Scientist: The target is the phage-like element PBSX protein XkdF, from an uncultured Caudovirales phage, possibly a single domain of it: MKIVEVTLDKKDIADIVHCAIEGGINYWGECRGYKWSEWYEPDPEKSYKTEHGEYNAEKLKELPDNYVYVQIKEDEDSVEPTRSPNTWVQIRKADIERGFALAFAKHPHLYQARDGEVDMDATGGEIIMQYAIFGELIYG

The starting nanobody, numbered sequentially along its chain, is: EVKLVESGGGLVQPGGSLRLSCAASGSDTFLNIMGWYRQTPGKQRDLVADIRVDGSTNYGDSVKGRFTISRDNTKNTVYLQMNSLKPEDTAVYYCYGRYLLGRPYWGQGTQVTVSS

Folding the sequences together gives this model.
Amino acid sequence: MKIVEVTLDKKDIADIVHCAIEGGINYWGECRGYKWSEWYEPDPEKSYKTEHGEYNAEKLKELPDNYVYVQIKEDEDSVEPTRSPNTWVQIRKADIERGFALAFAKHPHLYQARDGEVDMDATGGEIIMQYAIFGELIYG
Amino acid sequence: EVKLVESGGGLVQPGGSLRLSCAASGSDTFLNIMGWYRQTPGKQRDLVADIRVDGSTNYGDSVKGRFTISRDNTKNTVYLQMNSLKPEDTAVYYCYGRYLLGRPYWGQGTQVTVSS
């Protein structure tokens, strides 16, 4: 049995971050500093903040490797006594790639690939962020 | 599970040099922060040096200018070059690492003894 190797491009990374922000992180944390217009085209037919237009391929292509997609902080009530509360962490491409590799190794069923694209939902995106930040699942 | 495997400790004369290595295994990814603490009997662990994935470093005051930390992200390995060793550097040296937040991972330690 071969493990299918998946390469994340900047569209995949944007979708991971979008899924995590819109569907999962608010259970245990807050997000700031993301800007949808750097990842997606405006769509005048969409009125909901959770919906986006087509990828902004030109802007995505030009994002530098040190670009910060989102900053994330654990809610004060969620933080274990051994961790410092109120710490905003910056999430870059390499962090998301690391989080995906860890999450995929532990939960491959959440990240099935079809035709080279990662298929996941909001739960899958949030789990990637936990692995990127903590190296493990803490919030479940 | 991440495991940290240290090597390179030993006995050395004052003024000598040693190079410690620590490899992270059990994960296909690298830790955001890797580094070294040291401990003498009856005392708390003290930071020796750490290095982040972007290459930025932090050193304990007693080792600045004498020790150099470096990392090879492709091997998920950190190195500590220890020069101009003094008897006060005698300790068990522990590799440690962690992701952006979360718990630290520790090696089992390697003894460094500086004695004439």

Where does it sit?

Colleague: Its CDR1 lies against the target's helical residues D95, R98 and L102, while CDR3 reaches target V89 and the stretch from I133 to E136. All structures and binding outcomes here are predictions, with no measured affinities behind them.

Scientist: The first round puts D28I/F30S/L101G into the binder. What happens?

Colleague: It is predicted to bind better and becomes the running best. In CDR1, D28 had no stable contact, whereas I28 nestles against target M1, V4 and L102 and forms a backbone hydrogen bond with V4. S30, like F30, only grazes the target. In CDR3, G101 gives up leucine's packing but keeps the backbone bond to target I133. The pose shifts, bringing framework N76 against target I3. No single replacement can take the credit.

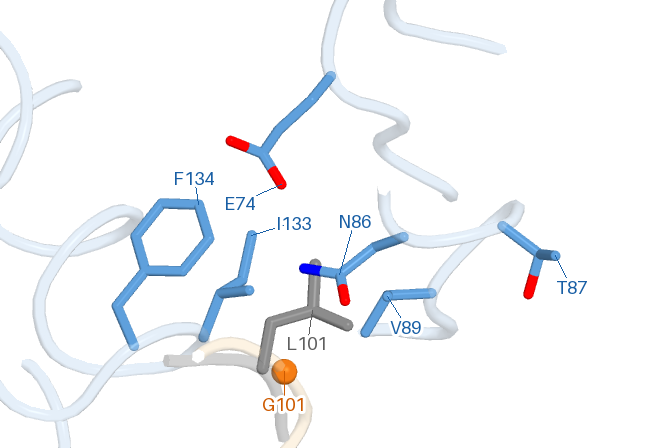
L101G near target V89, I133 and F134, with the old side chain gray, the new one orange and the target's residues blue. Only one of the repeated predictions is pictured each time, with dashes for its possible hydrogen bonds; the text follows the consensus of the predictions, so the two can differ.

Scientist: What about T29D/Y99W/Y105R?

Colleague: A large predicted loss, with no reliable placement on the target. Binder T29 and Y99 both leaned on target L102, while Y105 only brushed E136. A charge or a larger ring may suit that nonpolar patch poorly, but the effects cannot be separated.

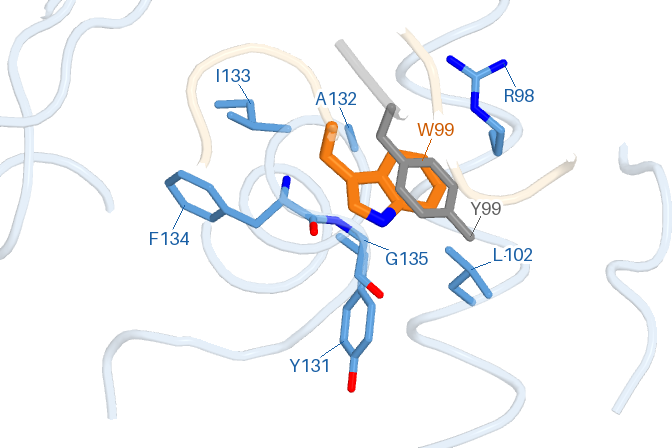
Y99W near target L102, F134 and G135.

Scientist: And N32T, in CDR1?

Colleague: It is inferior by the score. Asparagine hydrogen-bonds to target D95, and threonine bonds to R98 instead, suggesting that D95 is the more useful partner.

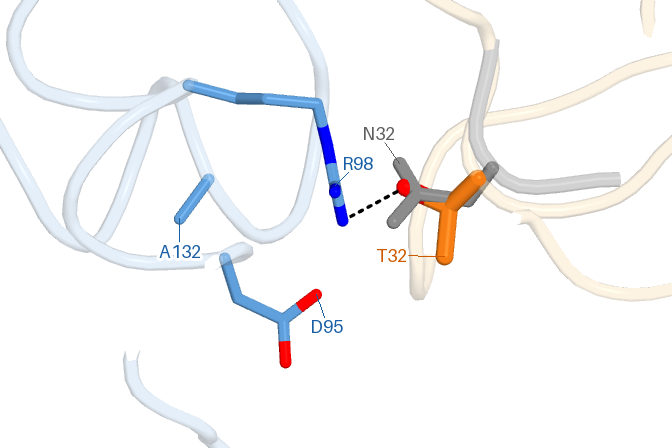
N32T near target D95 and R98.

Scientist: How does Y99I/L100N/G101D fare in CDR3?

Colleague: It is predicted to be very harmful, and no convincing complex emerges. Binder Y99 covered target L102, F134 and G135, and L100 touched V89, D95 and I133. Shrinking the first and adding polar groups beside it plausibly undermines that largely hydrophobic fit.

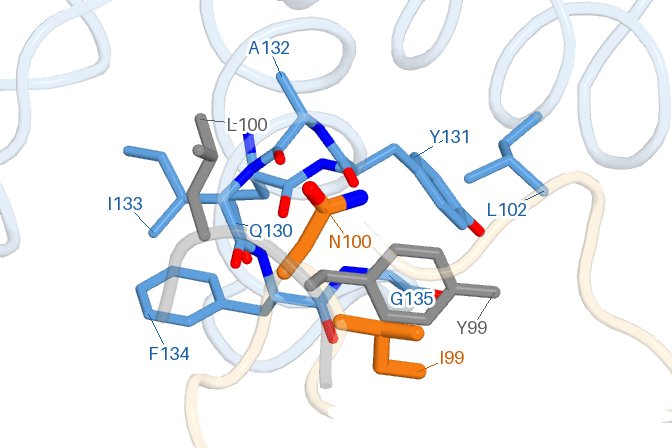
L100N and Y99I, laid onto the earlier pose, near target L102, I133 and F134.

Scientist: What does S30R do?

Colleague: It is predicted to be harmless but no improvement, so serine stays. Where serine skimmed target I3 and R98, arginine rests on I3 and forms a salt bridge with E5. The cost of desolvating and ordering a long charged side chain may cancel the benefit.

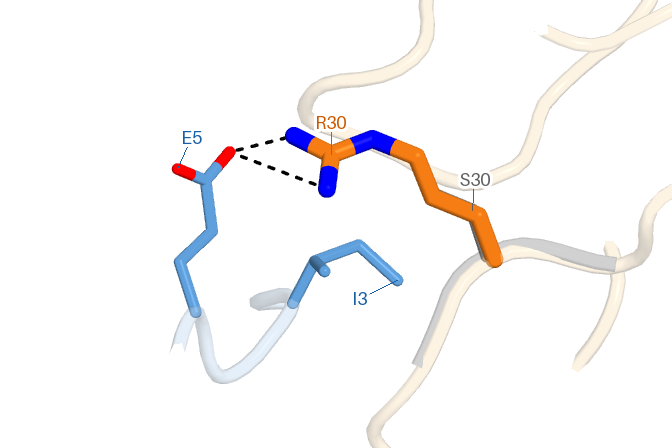
S30R near target I3 and E5.

Scientist: And R52N, in CDR2?

Colleague: A predicted gain, and it joins the running best. Neither residue holds a lasting contact with the target, so the contacts leave this unexplained.

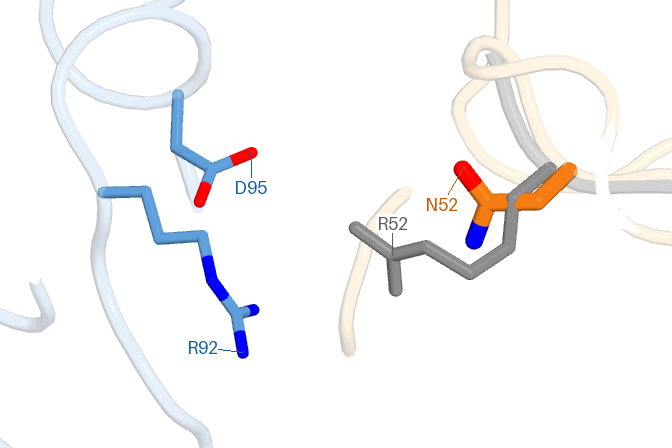
R52N near target R92 and D95.

Scientist: What comes of T29V?

Colleague: It is superior by the score and is carried forward. Valine sits against target R98 and L102 as threonine did, although binder I28 loses its packing with V4. Swapping a hydroxyl for a methyl probably suits the leucine and the arginine's hydrocarbon stem.

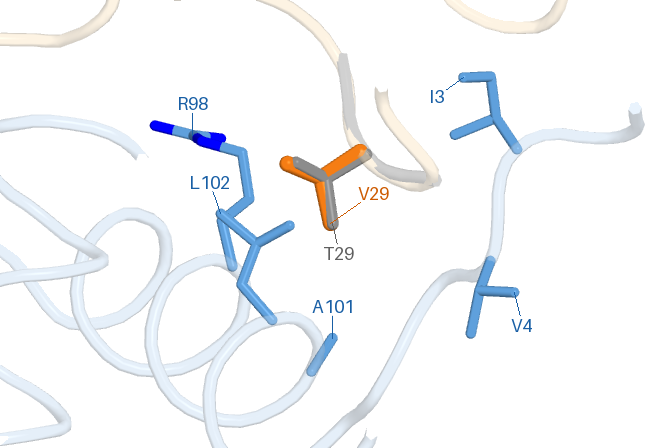
T29V near target R98 and L102.

Scientist: This round has V29N/S30G/G101R. How does it compare?

Colleague: It is predicted to bind much worse. Binder R101 adds a salt bridge to target E74 and packs against V89, I133 and F134, but also approaches the like-charged R83. N29 loses valine's packing, and G30 hardly reaches the target. The pose shifts, breaking the backbone bonds from binder I28 to target V4 and binder G102 to target I133. The new contacts apparently cannot compensate.

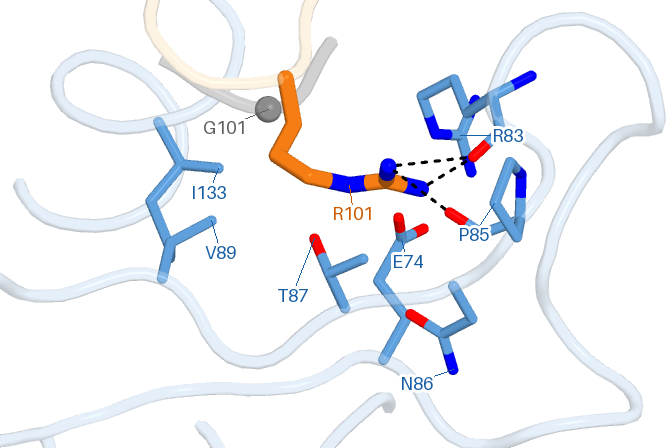
G101R near target E74, R83 and I133.

Scientist: What about V53A, in CDR2?

Colleague: The predicted effect is negative. Valine just reaches target R98, and alanine makes no stable contact. So faint a touch explains little, and valine may also support the loop's shape.

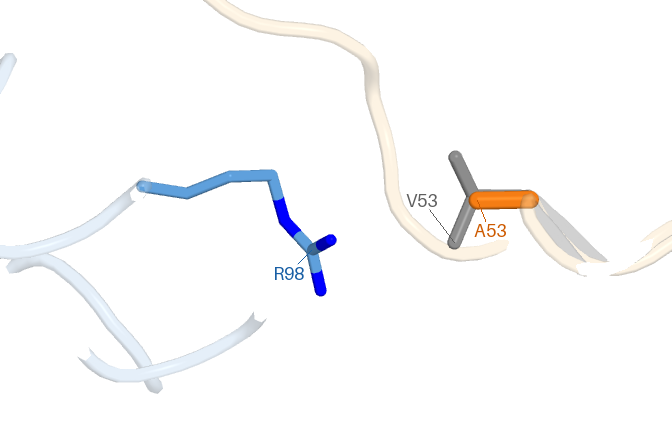
V53A near target R98.

Scientist: And N32D?

Colleague: It is far inferior by the score. The hydrogen bond to target D95 disappears and the binder adopts a different pose. Aspartate lacks the amide's hydrogen-bond donor and would probably repel D95.

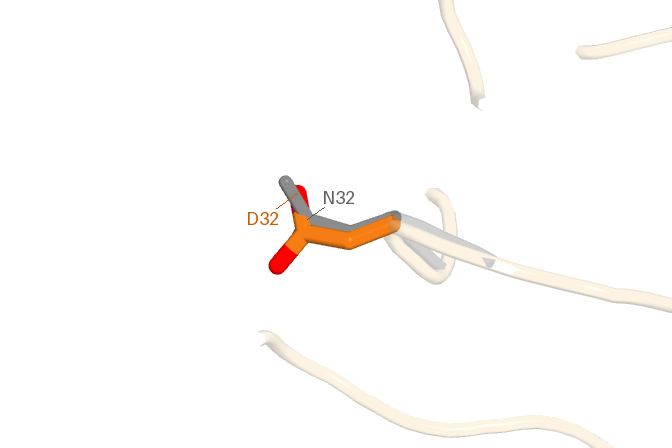
N32D, with the old binder laid onto the new pose and no target residue close enough to draw.

Scientist: What happens with Y99L?

Colleague: The predicted loss is large. Leucine keeps none of tyrosine's contacts with target L102, F134 and G135. The pose shifts, and binder I28 and V29 lose their holds too. Hydrophobicity alone seems insufficient here, where the ring's shape and reach may matter.

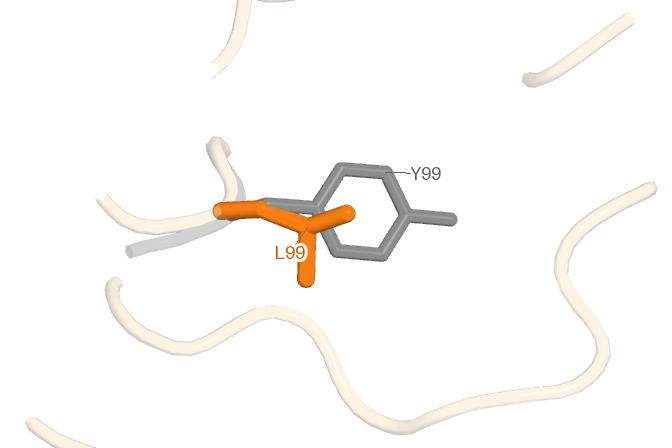
Y99L, with the old binder laid onto the new pose and no target residue close enough to draw.

Scientist: How about S27G/G101S/P104L?

Colleague: It is predicted to be very harmful, leaving no dependable pose. Binder S27 and P104 were only in light contact, while G101 made backbone bonds to target S84 and I133. Changes involving glycine and proline could reshape the loops, but which one matters is unclear.

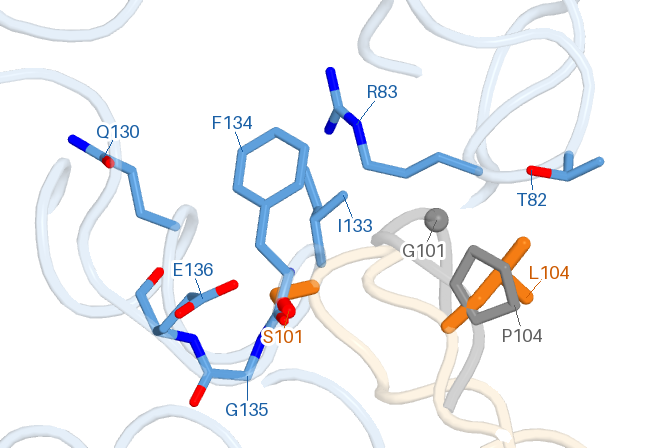
G101S and P104L, laid onto the earlier pose, near target T82, R83 and I133.

Scientist: What is the result for V29W?

Colleague: It is predicted to bind far worse. Tryptophan keeps target R98 and L102 and adds A101, but binder I28 and G102 lose their backbone bonds and N76 leaves target I3. The bulky ring probably props the surfaces apart.

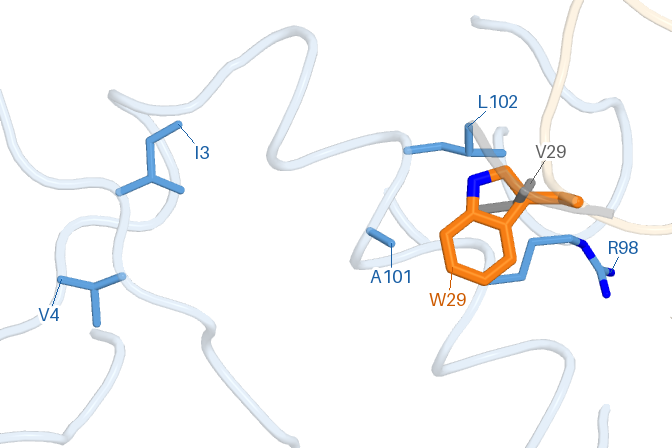
V29W near target R98, A101 and L102.

Scientist: And L100Y?

Colleague: The predicted effect is strongly negative. Tyrosine retains target V89 and the backbone bond to I133, but loses leucine's packing with D95 and I133. Binder N32 also lets go of D95, suggesting that the ring fits this space poorly.

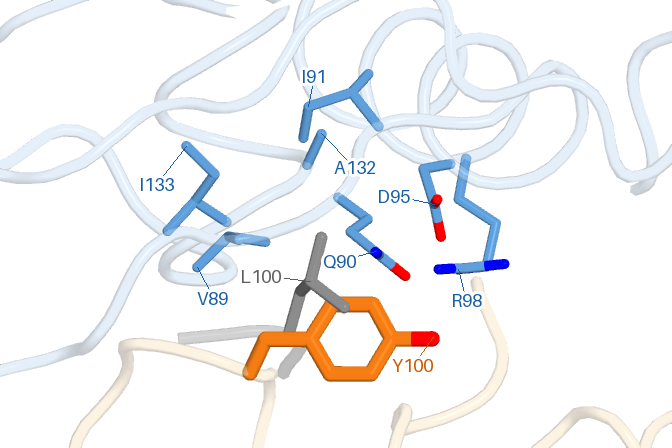
L100Y near target V89, D95 and I133.

Scientist: What does I28D do?

Colleague: Restoring the starting aspartate brings a large predicted loss, with no trustworthy pose. Isoleucine's remaining contact was the backbone bond to target V4, yet the side chain evidently matters. It may favor an extended backbone and suit the nonpolar surroundings better than a charge does.

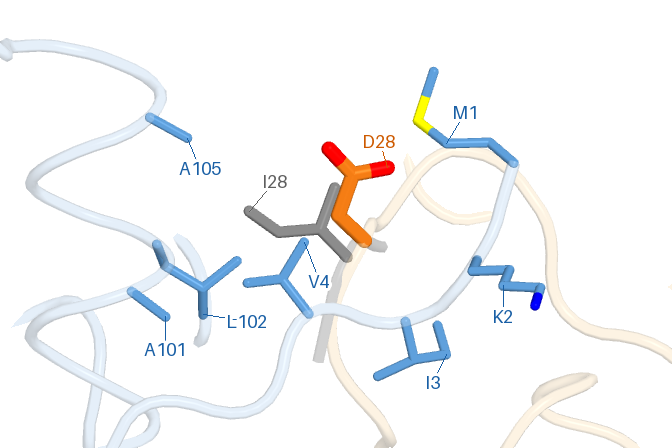
I28D near target M1, V4 and L102.

Scientist: And L100K?

Colleague: It is far inferior by the score. Lysine forms a salt bridge with target D95 and a hydrogen bond to Q90's backbone, but sits near the positive R92 and stops packing against I133. As with tyrosine, binder N32 loses D95, so both replacements may disturb the same arrangement.

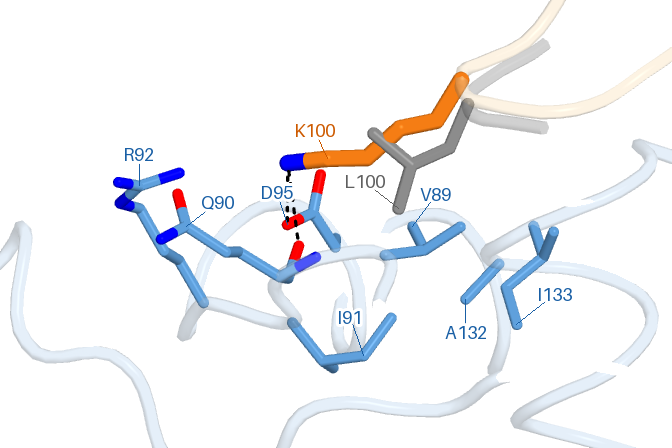
L100K near target Q90, R92, D95 and I133.

Scientist: Which design is best overall?

Colleague: The one with D28I/T29V/F30S/R52N/L101G, predicted to bind far better than the start and with a confidently modelled interface: EVKLVESGGGLVQPGGSLRLSCAASGSIVSLNIMGWYRQTPGKQRDLVADINVDGSTNYGDSVKGRFTISRDNTKNTVYLQMNSLKPEDTAVYYCYGRYLGGRPYWGQGTQVTVSS

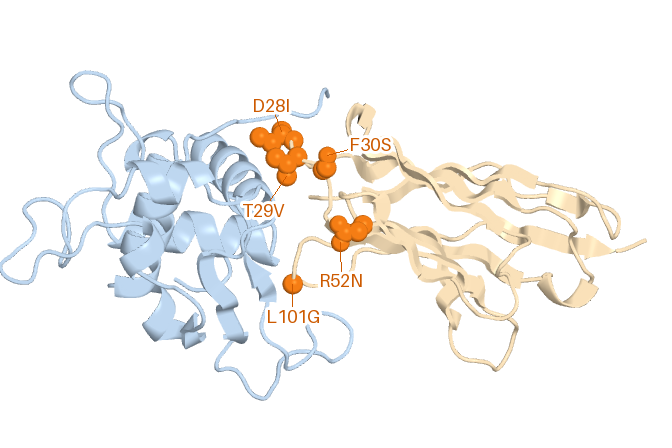
The final complex, with the target pale blue, the binder pale orange and side chains that differ from the start as orange spheres.

Scientist: So what does this target want from a binder?

Colleague: In CDR1, the predictions favor isoleucine at 28, pairing its backbone with target V4, a compact nonpolar valine at 29 against R98 and L102, and asparagine at 32 bonding to D95. In CDR3, they favor tyrosine at 99 over target L102 and F134, and leucine at 100 between V89, D95 and I133. The backbone of binder 100 to 102 bonds to target I133, and binder R103 pairs with E136, though that arginine is never varied. Glycine at 101 fits, but is never tested alone. Position 30 accepts serine or arginine, and CDR2 does better with N52 and V53.

The predictions argue against aspartate at 28 or 32, a large ring at 29 or 100, leucine at 99, and a new salt bridge that comes at the expense of existing packing and hydrogen bonds.